The target is a putative PIN family toxin component of a toxin-antitoxin system from an Acidobacteriota bacterium.

Target sequence: MRRVTFDTNVFISALNFGGNPKRLLDMAVAREVEVAISDPIIAEIERVLRVKFKWQADEVADTLKLISSFTQRVEPKQTLDVVKSDPDDNRIVECAVESGSEAIVTHDKDLLRMKEYQGIRVVKVLDFLREGPERGR

Starting binder sequence: MKELTREEIKEIGERAAKWAEENDEDVDEFYSLFLKYVMGDELSDEELEELREIFKKHGLDEYLQ

A model of the two together, with the target as the first chain:
Amino acid sequence: MRRVTFDTNVFISALNFGGNPKRLLDMAVAREVEVAISDPIIAEIERVLRVKFKWQADEVADTLKLISSFTQRVEPKQTLDVVKSDPDDNRIVECAVESGSEAIVTHDKDLLRMKEYQGIRVVKVLDFLREGPERGR
Amino acid sequence: MKELTREEIKEIGERAAKWAEENDEDVDEFYSLFLKYVMGDELSDEELEELREIFKKHGLDEYLQ
Repeated sequence: MRRVTFDTNVFISALNFGGNPKRLLDMAVAREVEVAISDPIIAEIERVLRVKFKWQADEVADTLKLISSFTQRVEPKQTLDVVKSDPDDNRIVECAVESGSEAIVTHDKDLLRMKEYQGIRVVKVLDFLREGPERGR
Repeated sequence: MKELTREEIKEIGERAAKWAEENDEDVDEFYSLFLKYVMGDELSDEELEELREIFKKHGLDEYLQ
């Protein structure tokens, strides 16, 4: 099974807007892809839903339980500073490194501009969906 | 760009998602900029202009200032 890390913004778009991010989230729920997550990413999802999207506390709690049910939690041991423009992006890269993720899936063009970090690809949601659950041959 | 309510933010994101499905296109560039804006991250003047152009492309002119 392929292992990836989602940027916070992929979770947020899937939960609020639907579309291709939701399709990707559904693949993760179905265990077609293994998604790694870390406490900083969980905390950022919670904050954004509660503060920016004004979700009710019980809605946020239920959503975090759902996310925990299909993700693999890791505790990054390294503190990285590879993305200077946005410290929160470094938390995504740290999770991907610690988990041995093959890719980071993100909407963020600053992360996408990296293309790769230590063999970990940085890809768009639609591009990942077109690869499918098993990367070709 | 005008200040957006919670309901407007959701509507904008959903319309972009629906448009992308109907046209078999991705919205990653749009979501990159739009979510950055909604989440309170700083956008450069160039990024803001890009966001405005994408709003026009998706027929979201009513949200422009």

All structures and changes in binding described here are computed, and none has been confirmed by measurement.

Trial 1, combining Glu14Gln, Asp28Ser and Met39Tyr, is of interest because it is predicted to improve binding. Gln14 still lies against target Phe17, and Ser28 keeps the hydrogen bond to target His107 without a charge. Tyr39, in the second helix, retains the contact with target Val48 and adds a backbone hydrogen bond to Lys52. Their separate contributions are unknown, and all three enter the running best.

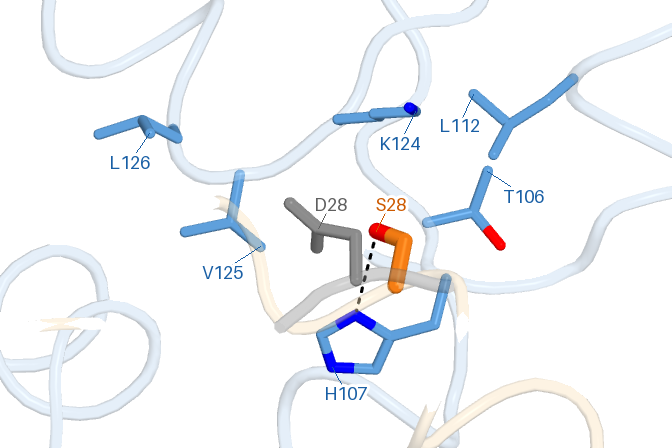
Asp28Ser near target His107 and Lys124, with the old side chain gray, the new one orange and target residues blue. Only one of the repeated predictions is pictured each time, with dashes for its possible hydrogen bonds; only those that persist from model to model count as bonds in the text.

In trial 2, the computed effect of Phe34Glu is strongly unfavorable. The binder's Phe34 rests against target Phe17, which glutamate hardly reaches. Replacing an aromatic partner with a charge probably leaves this hydrophobic ring poorly covered, and Phe34 stays.

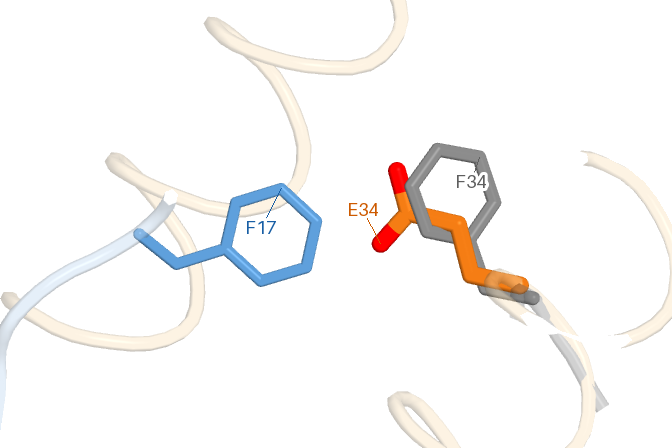
Phe34Glu beside target Phe17.

For the binder carrying Ser32His in trial 3, predicted association is on par with the running best. Serine hydrogen-bonds to the backbone of target Lys109, whereas histidine lies against Asp108 and Lys109. The broader contact may just offset the lost bond, and the mutation is not retained.

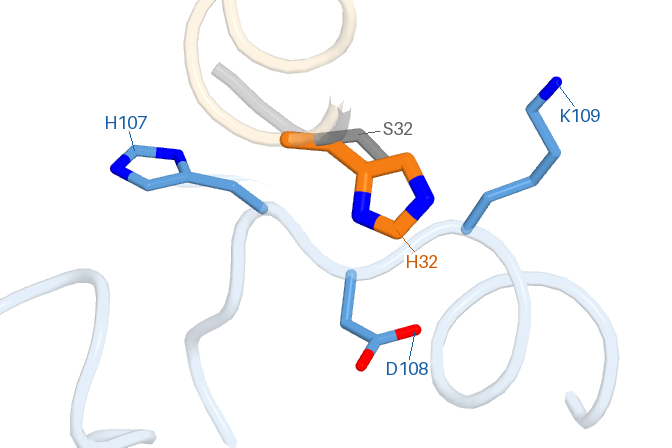
Ser32His with target His107, Asp108 and Lys109.

Trial 4 pairs Glu25Arg with Phe34Leu, and the prediction is unfavorable. Binder loop position 25 only grazes the target with either residue. Leu34 still contacts target Phe17, so hydrophobicity without an aromatic ring may be insufficient, although the arginine could also be responsible. Both are discarded.

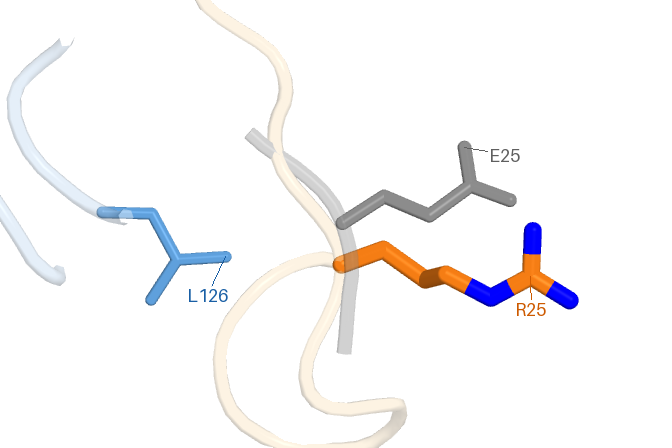
Glu25Arg near target Leu126.

The Ala17Ser, Tyr31Gln and Gly40Trp variant of trial 5 is expected to bind far less tightly than the running best. It cannot be placed reliably on the target, so its contacts are unknown. Losing Tyr31, which spans target Ser13, Phe17 and His107, is a plausible but unproven cause, as Ala17 and Gly40 make little or no contact. The set is dropped.

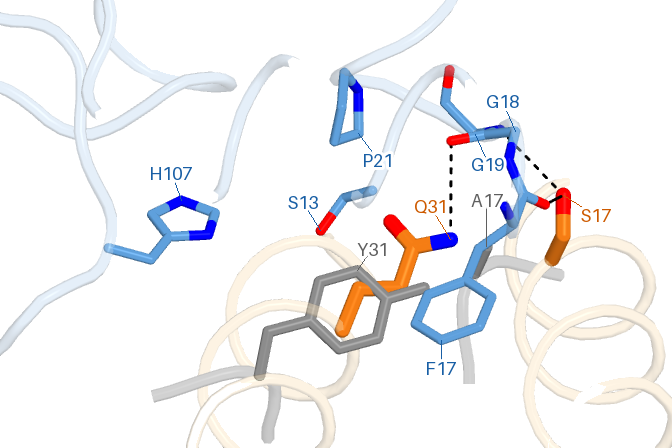
Tyr31Gln and Ala17Ser with target Ser13, Phe17, Gly18 and His107.

Trial 6, with Arg6Lys, Ile9Leu, Glu25Gln and Val38Ala, is of interest because it is predicted to leave binding about unchanged. Lys6 stays against target Phe53 and Lys54 but loses arginine's hydrogen bond and its reach to Trp55. Leu9 and Ala38 pull away from target Phe53, while Gln25 remains peripheral. These contacts appear dispensable, and the running best stands.

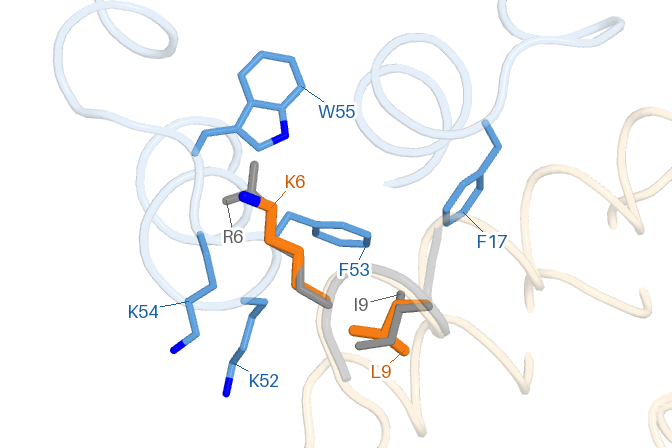
Arg6Lys and Ile9Leu near target Phe17, Phe53, Lys54 and Trp55.

In trial 7, the computed effect of Arg6Leu, Ile9Val and Ser32His is favorable. Leu6, in the first helix, gives up the hydrogen bond but offers a nonpolar surface to target Phe53 and Lys54. Val9 makes lighter contact than isoleucine, and His32 lies along target His107, Asp108 and Lys109. Since Ser32His alone is neutral, the gain probably involves position 6 or 9. All three are carried forward.

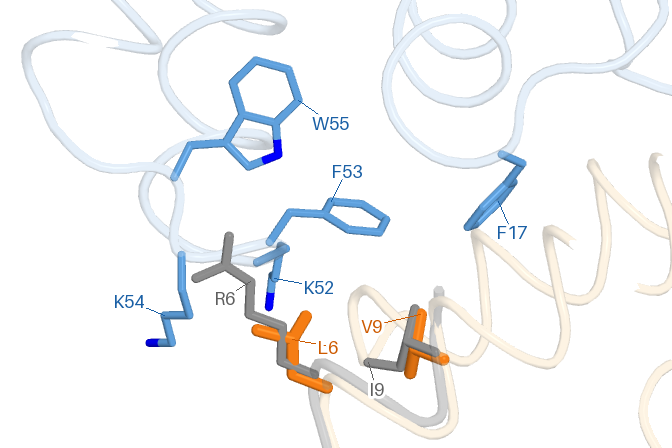
Arg6Leu and Ile9Val near target Phe17, Phe53, Lys54 and Trp55.

For the binder carrying Gln14Glu and Asp26Trp in trial 8, predicted association is strongly disfavored. In the running best, Gln14 now hydrogen-bonds to the backbone of target Asn16. Glutamate, lacking the amide donor, loses this bond and most contact with Phe17. Trp26 forfeits aspartate's salt bridge to target Lys124 and finds no steady partner. Either loss could matter, and neither mutation is kept.

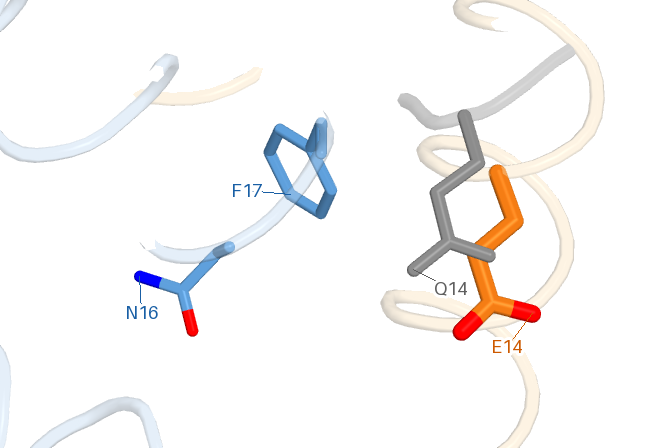
Gln14Glu beside target Asn16 and Phe17.

Trial 9 pairs Glu21Asp with Glu50Lys, and the prediction is little or no change. Asp21 trades contact with target Gly19 for a salt bridge to Arg23, while the charge reversal at binder position 50 removes one to target Lys109. The effects may cancel, and the pair is set aside.

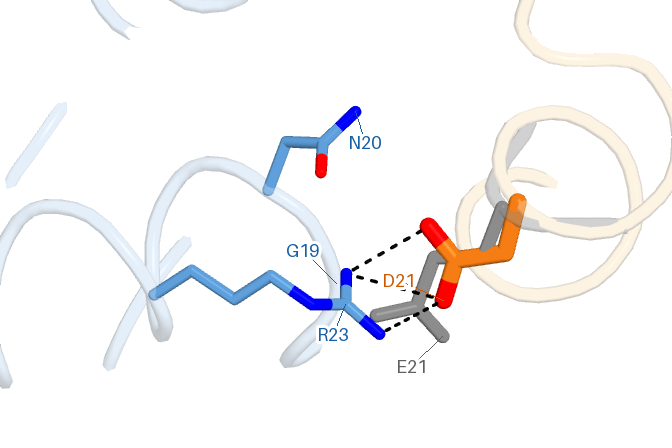
Glu21Asp with target Gly19, Asn20 and Arg23.

The Ala17Phe and Tyr39His variant of trial 10 is expected to bind far less tightly. The new phenylalanine meets target Gly18, whereas alanine sits against target Phe17. Tyr39 by now hydrogen-bonds to target Asn9 and lies against Asn9, Val48 and Lys52; the shorter histidine keeps only Val48 and the backbone bond to Lys52. Lost reach or added bulk could explain the decline, and both mutations are rejected.

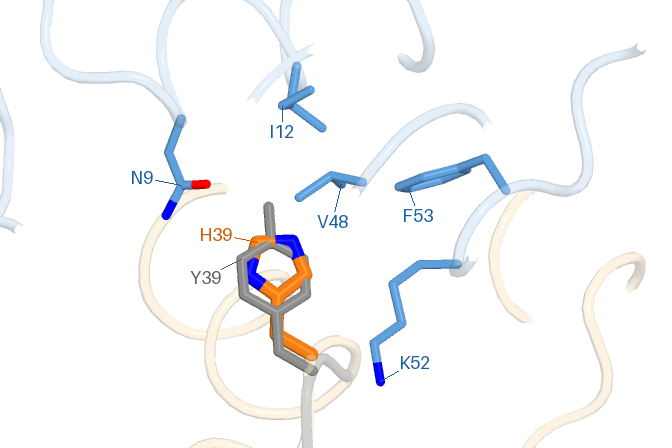
Tyr39His among target Asn9, Val48 and Lys52.

Trial 11, Gln14Arg, is of interest because it is predicted to impair binding. Arginine loses the bond to target Asn16 and only brushes Phe17. Since glutamate also fits poorly, the site seems to prefer a neutral amide to either charge, and Gln14 stays.

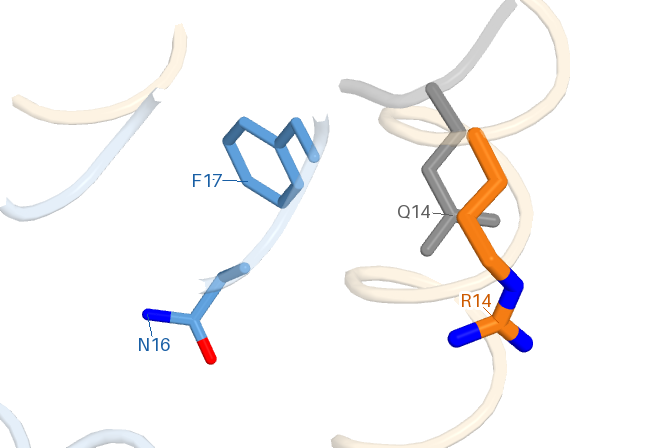
Gln14Arg beside target Asn16 and Phe17.

In trial 12, the computed effect of Ala17Ser, Glu25Val, Leu43Met and Tyr63Phe is favorable. Ser17 touches target Phe17 as alanine does, Val25 stays marginal, and binder positions 43 and 63 have no steady target partners. The contacts do not explain the gain, though it makes Ala17Ser a less likely culprit in trial 5. All four join the running best.

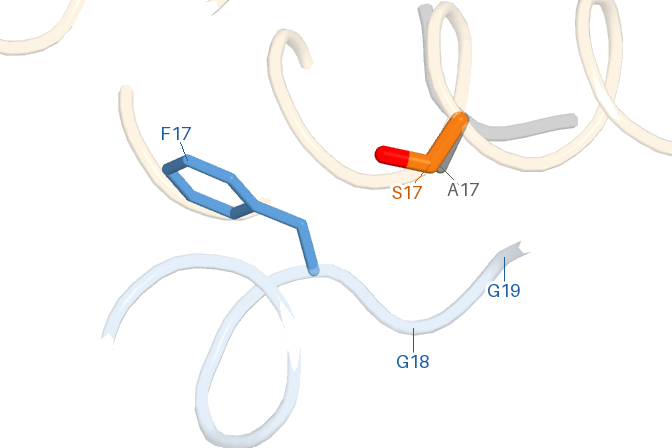
Ala17Ser beside target Phe17, Gly18 and Gly19.

For the binder carrying Gly13Ala, Gln14Glu and Ala20Asn in trial 13, predicted association is strongly disfavored. Ala13 gains contact with target Phe17, and the new asparagine bonds to the backbone of target Asn20, but Glu14 disengages altogether. This echoes trial 8 and points to the loss of Gln14, without clearing the other mutations. None is kept.

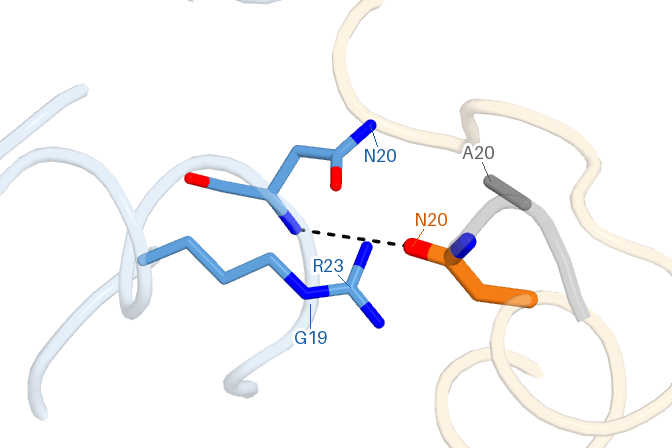
Ala20Asn with target Gly19, Asn20 and Arg23.

Trial 14 pairs Ala20Ser with Lys56Arg, and the prediction is favorable. Where alanine scarcely reaches target Asn20, serine forms a hydrogen bond, and binder Ser17 gains another to the backbone of target Phe17. Position 56, in the third helix, has no steady target contact before or after, so the small hydroxyl is the likelier contributor. Both are carried forward.

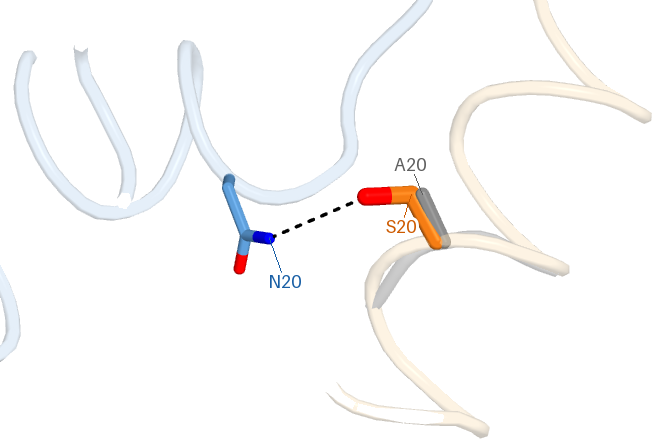
Ala20Ser beside target Asn20.

The His58Met variant of trial 15 is expected to bind more tightly than the running best. Neither residue at this third-helix position steadily touches the target, so direct contacts offer no explanation. An effect on the binder's own fold is possible, and Met58 is retained.

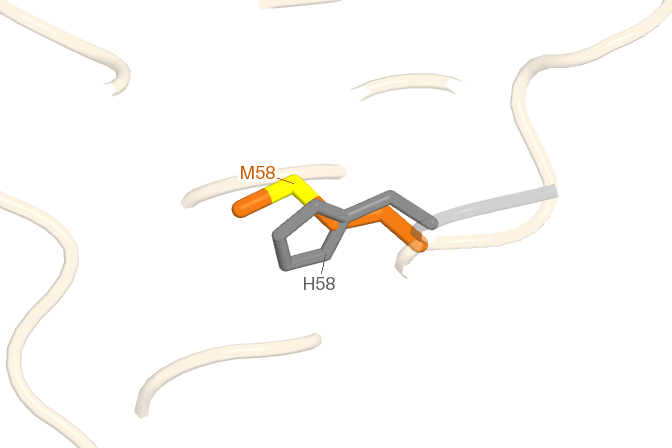
His58Met, with no target residue close enough to be drawn.

Trial 16, with Val25Pro, Glu29Asp and Tyr39Met, is of interest because it is predicted to impair binding severely. Pro25 gains contact with target Leu126 and Asp29 a salt bridge to Lys109, but Met39 loses target Asn9 and the neighboring binder Asp24 loses Arg130. Loss of tyrosine, as in trial 10, or a loop distorted by proline may be responsible. The set is rejected.

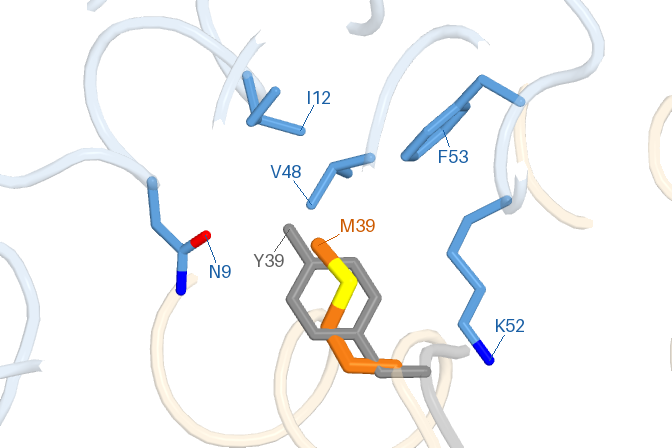
Tyr39Met among target Asn9, Val48 and Lys52.

The best design overall is that of trial 15, which has a confidently modelled interface and is predicted to bind far better than the starting binder.

Final binder sequence: MKELTLEEVKEIGQRASKWSEENDVDVSEFYHLFLKYVYGDEMSDEELEELREIFRKMGLDEFLQ

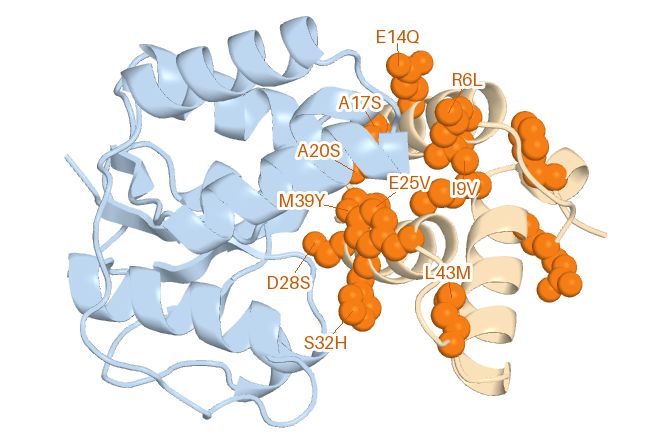
The final complex, with the target pale blue, the binder pale orange and side chains that differ from the start as orange spheres.

The predictions favor a binder that surrounds target Phe17 with aromatic and nonpolar side chains: Tyr31, Phe34 and Leu35, with Val9 alongside. Leu6 covers target Phe53, and Tyr39 provides the length and hydroxyl to reach target Asn9. Neutral polar residues suit the stretch from target Asn16 to Asn20, with glutamine at binder position 14 and serines at 17 and 20. At the edge, binder Asp24, Asp26 and Glu50 meet target Arg130, Lys124 and Lys109, while Ser28 and His32 lie against target His107.

The clearest things to avoid, according to the predictions, are a charge at binder position 14 and glutamate at 34. Replacing Tyr31 or Tyr39, or introducing bulky aromatics at 17 or 26, also appears unfavorable, although these changes are tested only in combination with others.